Designing a minibinder against a bacterial DUF2630 family protein

The binder covers a mostly helical surface of a bacterial DUF2630 family protein. Aromatic and aliphatic side chains lie among charged ones across this surface, and a short loop links its helical stretches. The binder is a 92-residue miniprotein that faces it with helices 1 and 3.

Target sequence: MITSDQELQVTQERIAEFHRWLTQIRQTARSEEFDAVAGSYRLEIERMQADVLDYLLRPLPTSRHRQPA

Starting binder sequence: MEEEEEEGLTRAERRRARRRLRAYRKALRVSLKRLEEEEEDDEEKRELIREIRRALRTVERALRNGASPEEVREIRAEVGYIDKKFIQYIAQ

In silico complex, binder last:
Amino acid sequence: MITSDQELQVTQERIAEFHRWLTQIRQTARSEEFDAVAGSYRLEIERMQADVLDYLLRPLPTSRHRQPA
Amino acid sequence: MEEEEEEGLTRAERRRARRRLRAYRKALRVSLKRLEEEEEDDEEKRELIREIRRALRTVERALRNGASPEEVREIRAEVGYIDKKFIQYIAQ
Repeated sequence: MITSDQELQVTQERIAEFHRWLTQIRQTARSEEFDAVAGSYRLEIERMQADVLDYLLRPLPTSRHRQPA
Repeated sequence: MEEEEEEGLTRAERRRARRRLRAYRKALRVSLKRLEEEEEDDEEKRELIREIRRALRTVERALRNGASPEEVREIRAEVGYIDKKFIQYIAQ
């Protein structure tokens, strides 16, 4: 899903935005309302975090296993 | 697997989509209940209730009939918009 460093940065920024939104929801909603609303945000964050890890953990090209001195 | 890999969805992808749709339905139902409990009768509330009821019909139809990945993404965006308006409304 993520195919570039720019997409990585956008995704990381989106995750941070959702964290801030969850903080706001916690301060405003009743307990059962928070549980219901936060559940959908949890699913979105988990997907985005998996995409970030998949990108960051991709194998390096073999041409980079050694640097010329 | 019953019929086929019609829309290019795997079994795992369909299970994830259903989990998301059920989470959206739960959030929409809770928001609707809260707004209906409020005695205030203003245009912002009435419009939000209409938007929630429309989104619920869409989510429930998607749960019955299945949804493409694009439809699930559209529903996600609509639910996110509604959630934001709901929280802003009750925080007045």

All structures and outcomes below are model-based predictions, and none has been tested experimentally. Each trial is compared with the parent sequence, meaning the best design up to that point.

Trial 1. D83L is predicted to stabilize the complex. Binder Asp83, on helix 3, lies against target Val37 and Tyr41, and leucine keeps both neighbors. Replacing a carboxylate with a hydrocarbon of similar size probably avoids the cost of stripping water from a charge at this nonpolar spot. Nearby, binder Ile87 gains target Tyr41 and leaves Thr28, while binder Ala23 and Tyr24 ease away from target Ser40. D83L enters the parent sequence.

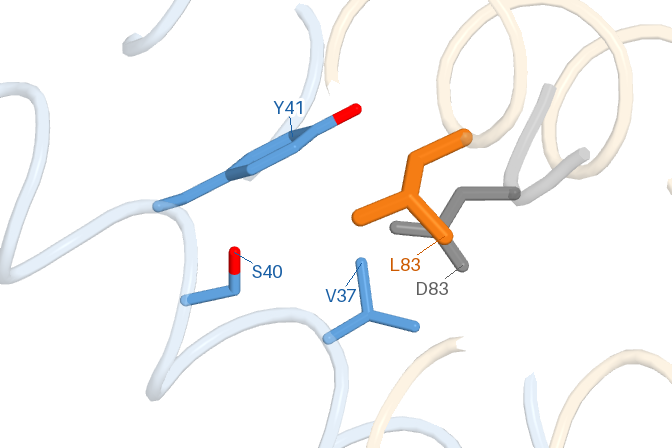
D83L beside target Val37, Ser40 and Tyr41, with the old side chain in gray, the new one in orange and target residues in blue. Here and below, any dashes link polar atoms that lie close in one sampled model; the text follows the consensus of the predictions, so the two can differ.

Trial 2. E37Q/R73N scores about level with the parent sequence. On helix 1, binder Glu37 forms a salt bridge with Arg30 in the target loop, and glutamine turns this into a hydrogen bond. Position 73, on helix 3, has no lasting target contact with either side chain. Binder Arg76 also loses its salt bridge to target Glu44. A neutral partner for Arg30 appears tolerable, although the edits could offset each other. Neither is kept.

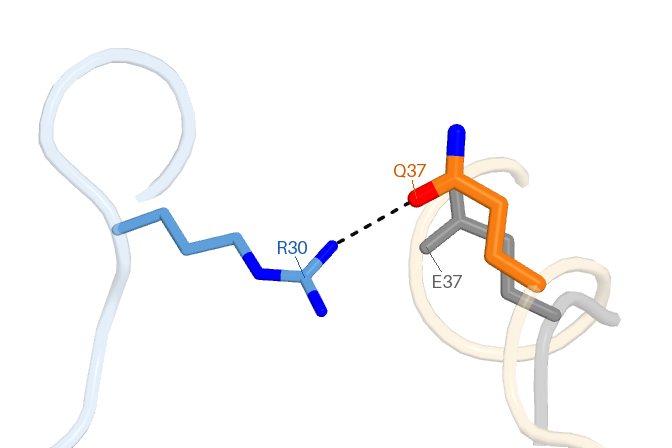
E37Q shown with target Arg30.

Trial 3. Y24F is predicted to destabilize the complex severely. The hydroxyl of binder Tyr24, on helix 1, hydrogen-bonds to target Glu44. Phenylalanine lacks that group and rests against target Ser40 instead. Binder Arg20 also loses its contacts with target Leu43 and Glu44. Since the edit removes only the hydroxyl, this hydrogen bond likely helps hold the surrounding region in place. Tyr24 stays.

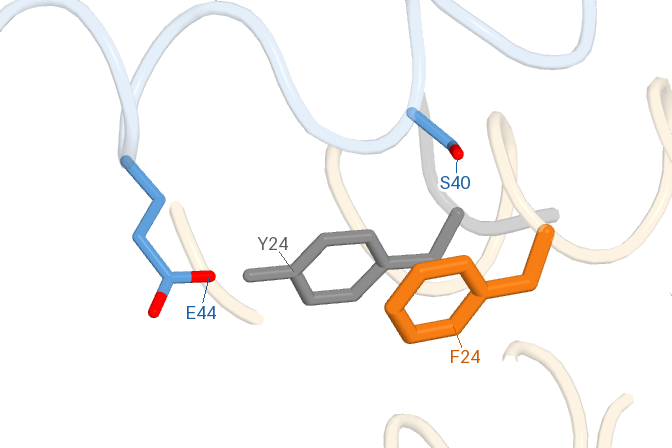
Y24F shown with target Ser40 and Glu44.

Trial 4. With L83M, the binder is predicted to bind more weakly. Methionine touches target Val37 and Tyr41 just as leucine does, and binder Ala23 and Tyr24 regain target Ser40, so the contacts do not readily explain the decline. The compact, branched leucine may fit better than a longer, more flexible chain. Leu83 is retained.

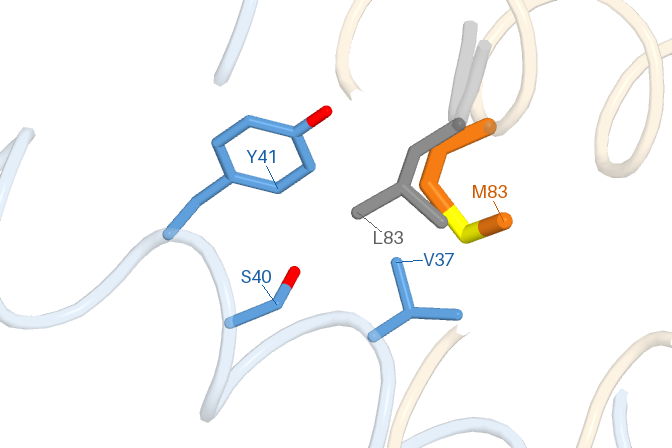
L83M shown with target Val37, Ser40 and Tyr41.

Trial 5. A23S/E37R scores far below the parent sequence. Before the edits, binder Ala23 on helix 1 only grazes target Ser40 and Leu43, and binder Glu37 pairs with target Arg30. The variant has no reliably modelled binding arrangement, so its new contacts are unknown. Arginine at 37 would face a like charge, a harsher change than the glutamine of trial 2, but the serine may also contribute. Both edits are dropped.

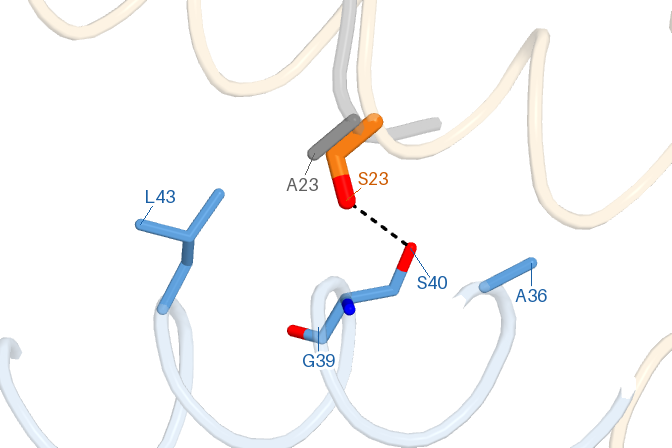
A23S shown with target Ala36, Gly39, Ser40 and Leu43.

Trial 6. R34K/R76I is predicted to impair binding greatly. Binder Arg34, on helix 1, lies along target Arg30 and Glu33 and forms a salt bridge with the latter. Binder Arg76, on helix 3, does much the same with target Arg47 and Glu44. The variant cannot be placed on the target with confidence. Lysine keeps the charge but lacks arginine's flat guanidinium group, while isoleucine cannot form a salt bridge at all. Either loss could matter, and both arginines remain.

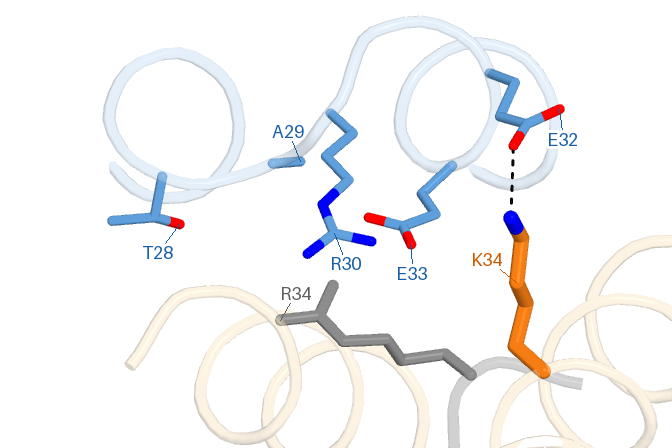
R34K shown with target Thr28, Ala29, Arg30, Glu32 and Glu33.

Trial 7. The edit I90M is predicted to bind much more weakly. Near the end of helix 3, binder Ile90 nestles against target Thr28 and Ala29, where the target helix gives way to the loop. Methionine makes no persistent contact there. Hydrophobicity alone thus seems insufficient, and the size and branched shape of isoleucine probably suit this site. Ile90 stays.

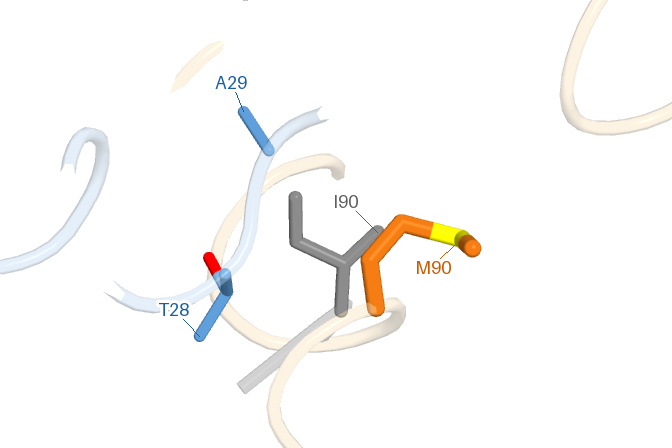
I90M shown with target Thr28 and Ala29.

Trial 8. A23K/L83N is predicted to destabilize the complex strongly. Binder Ala23 sits at the fringe of target Ser40 and Leu43, and binder Leu83 covers target Val37 and Tyr41. No dependable structure of the complex emerges for the variant. Asparagine would return a polar group to the nonpolar site, and lysine could crowd the space by Ser40, but the two effects cannot be separated. The parent sequence is unchanged.

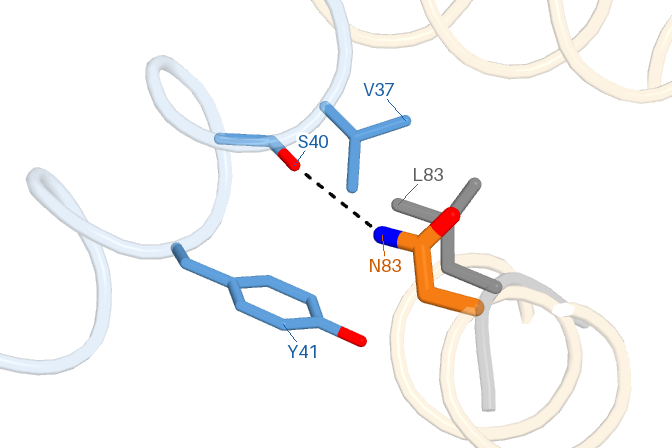
L83N shown with target Val37, Ser40 and Tyr41.

Trial 9. I90V/A91L falls far below the parent sequence in the predictions. At the tip of helix 3, binder Ile90 contacts target Thr28 and Ala29, while binder Ala91 just brushes Thr28. The variant's position on the target is uncertain. Valine keeps the branching but may be too short, and leucine may add bulk where there is little room. Neither edit is carried forward.

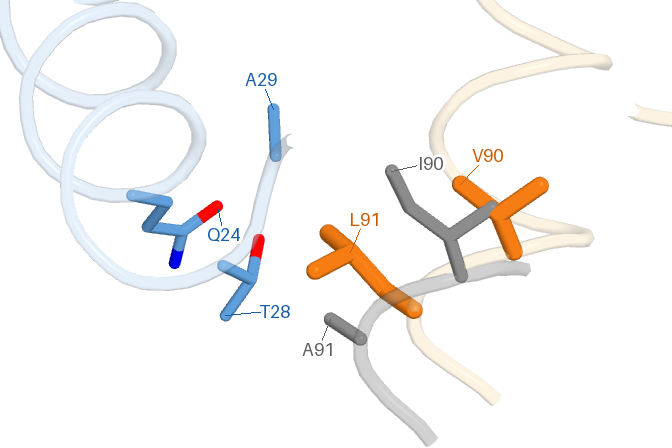
I90V/A91L shown with target Gln24, Thr28 and Ala29.

Trial 10. R19E/A23E is predicted to impair binding. On helix 1, binder Arg19 lightly touches target Leu43, and glutamate there loses touch with the target. Binder Glu23 gains a backbone hydrogen bond with target Ser40 and rests against Leu43, but binder Arg20 loses its salt bridge to target Glu44. That loss, or the added negative charge near an acid-rich surface, may outweigh the new contacts. The pair is discarded.

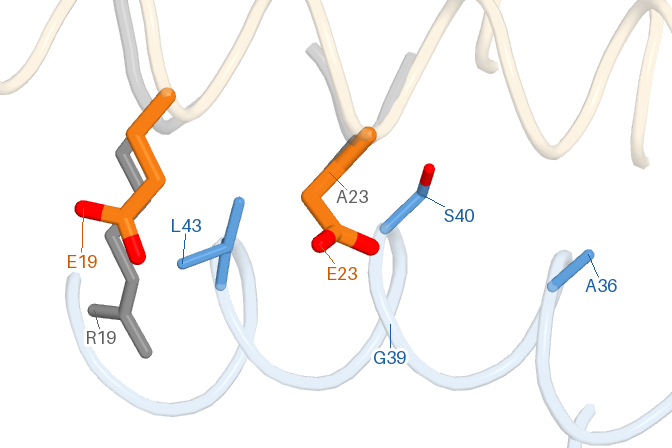
R19E/A23E shown with target Ala36, Gly39, Ser40 and Leu43.

Trial 11. R34E is predicted to weaken binding drastically. Binder Arg34 forms a salt bridge with target Glu33 while lying close to the like charge of target Arg30. Glutamate might complement Arg30, but it would repel Glu33, and the variant yields no trustworthy bound structure. This single edit shows that position 34 matters in its own right, and suggests that pairing with Glu33 outweighs the nearby repulsion. Arg34 stays.

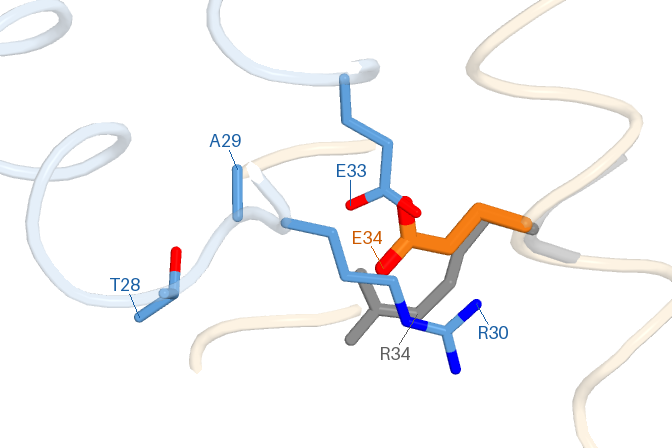
R34E, laid onto the earlier design's pose, with target Thr28, Ala29, Arg30 and Glu33.

Trial 12. A27N/V30R scores far below the parent sequence. In the middle of helix 1, binder Ala27 meets target Val37, and binder Val30 meets target Glu32, Glu33 and Ala36. The new contacts are unknown because the variant is not confidently positioned. Larger polar side chains may not fit where the helices approach closely, even though arginine would have acidic neighbors. Both edits are set aside, with their separate effects unresolved.

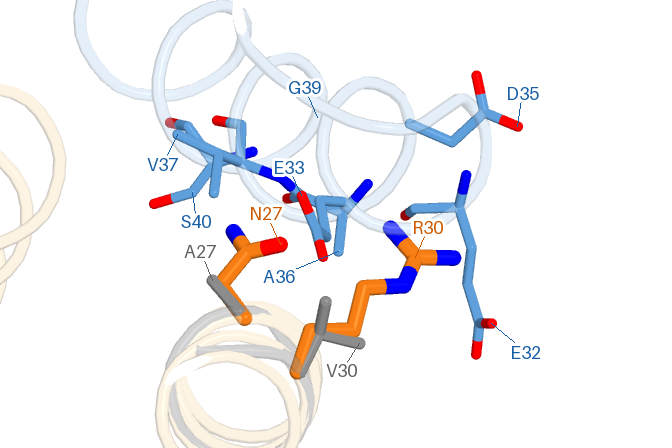
A27N/V30R, laid onto the earlier design's pose, with target Glu32, Glu33, Asp35, Ala36, Val37, Gly39 and Ser40.

Trial 13. K33Y/R34F is predicted to destabilize the complex severely. Binder Lys33, on helix 1, skims target Glu32, and binder Arg34 pairs with target Glu33. Again no reliable arrangement is modelled. The aromatic rings remove positive charge opposite these glutamates, a plausible cause that agrees with the other trials at position 34. The contribution of K33Y is unknown, and neither edit is kept.

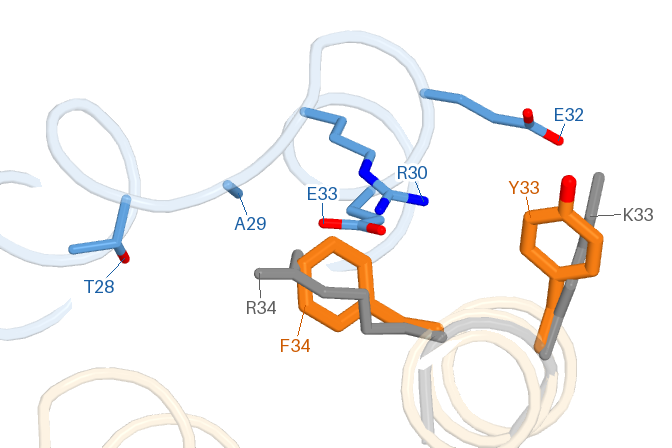
K33Y/R34F, laid onto the earlier design's pose, with target Thr28, Ala29, Arg30, Glu32 and Glu33.

Trial 14. With K84I, the binder is predicted to bind far more weakly. Binder Lys84, on helix 3, lies against target Trp21 and forms a salt bridge with target Glu17. Isoleucine still touches the tryptophan but loses the salt bridge, and binder Ile87 also loses contact with Trp21. Lysine probably suits the site because it offers both a hydrocarbon stem for the ring and a charged tip for the acid. Lys84 remains.

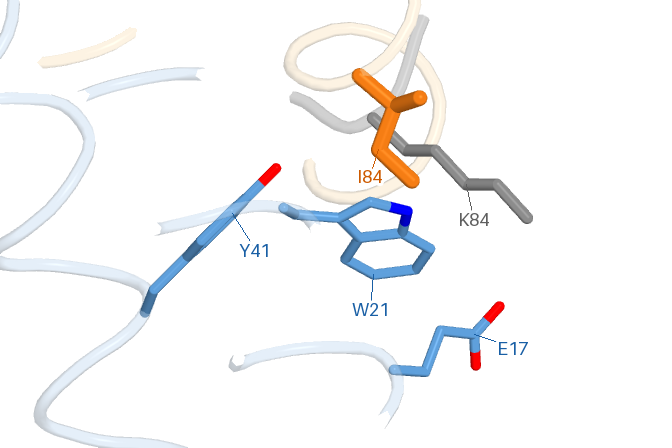
K84I shown with target Glu17, Trp21 and Tyr41.

Trial 15. M1G/G80N is predicted to improve binding. Binder position 1, in the terminal loop, makes no stable target contact before or after. Binder Gly80, on helix 3, makes none either, but asparagine reaches target Phe18 and Glu44 and hydrogen-bonds to the latter. Filling this gap is the likelier source of the gain, although G80N is not tried alone. Both edits join the parent sequence.

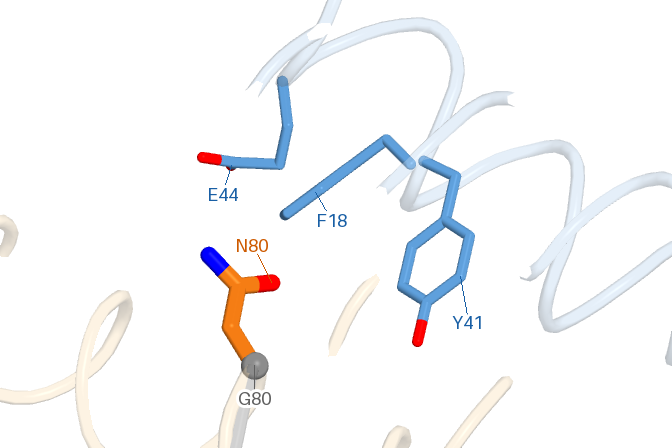
G80N shown with target Phe18, Tyr41 and Glu44.

Trial 16. R19K/R20T is predicted to bind more tightly. In the parent sequence, binder Arg19 now sits near the like charge of target Arg42, whereas lysine rests against target Leu43. Binder position 20 stays peripheral, grazing target Leu43 and Arg47 as arginine and Leu43 and Glu44 as threonine. Binder Leu83 loses contact with target Val37. Less repulsion and better coverage of Leu43 may explain the gain, which cannot be assigned to either edit alone. Both are kept.

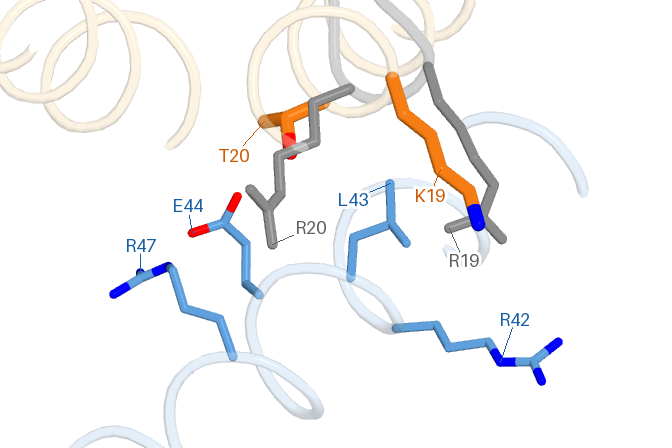
R19K/R20T shown with target Arg42, Leu43, Glu44 and Arg47.

The best design overall carries M1G/R19K/R20T/G80N/D83L. It scores far above the starting binder, and its interface is predicted with confidence.

Final binder sequence: GEEEEEEGLTRAERRRARKTLRAYRKALRVSLKRLEEEEEDDEEKRELIREIRRALRTVERALRNGASPEEVREIRAEVNYILKKFIQYIAQ

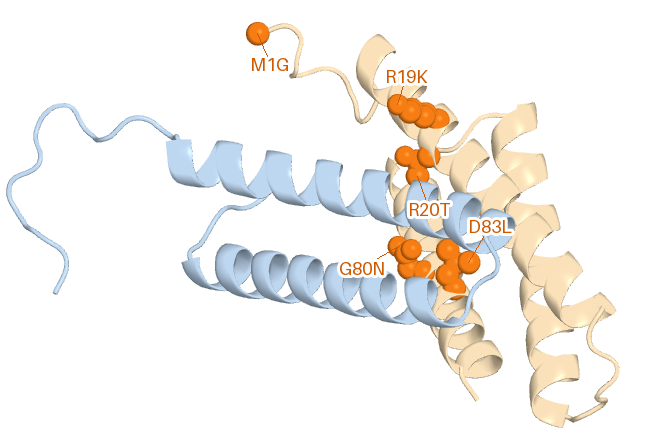
The final complex, with the target in pale blue, the binder in pale orange and side chains that differ from the start as orange spheres.

For this target, the predictions favor well-fitted nonpolar side chains on binder helix 3: leucine at 83 against target Tyr41, and isoleucine at 90 against target Thr28 and Ala29. Binder Ile87, which is never varied, spans target Trp21, Gln24, Ile25 and Tyr41. Around these, single edits support three polar anchors: the binder Tyr24 hydroxyl for target Glu44, binder Arg34 for target Glu33, and binder Lys84 for target Glu17 and Trp21.

Paired edits give weaker support for small residues at binder positions 23, 27 and 30, Arg76 opposite target Glu44, Asn80 beside target Phe18, and Lys19 with Thr20 near target Leu43. Opposite target Arg30, binder position 37 appears to accept glutamate or glutamine. The predictions argue against aspartate at 83, methionine at 83 or 90, charge reversal at 34, and removing the hydroxyl at 24 or the positive charge at 84.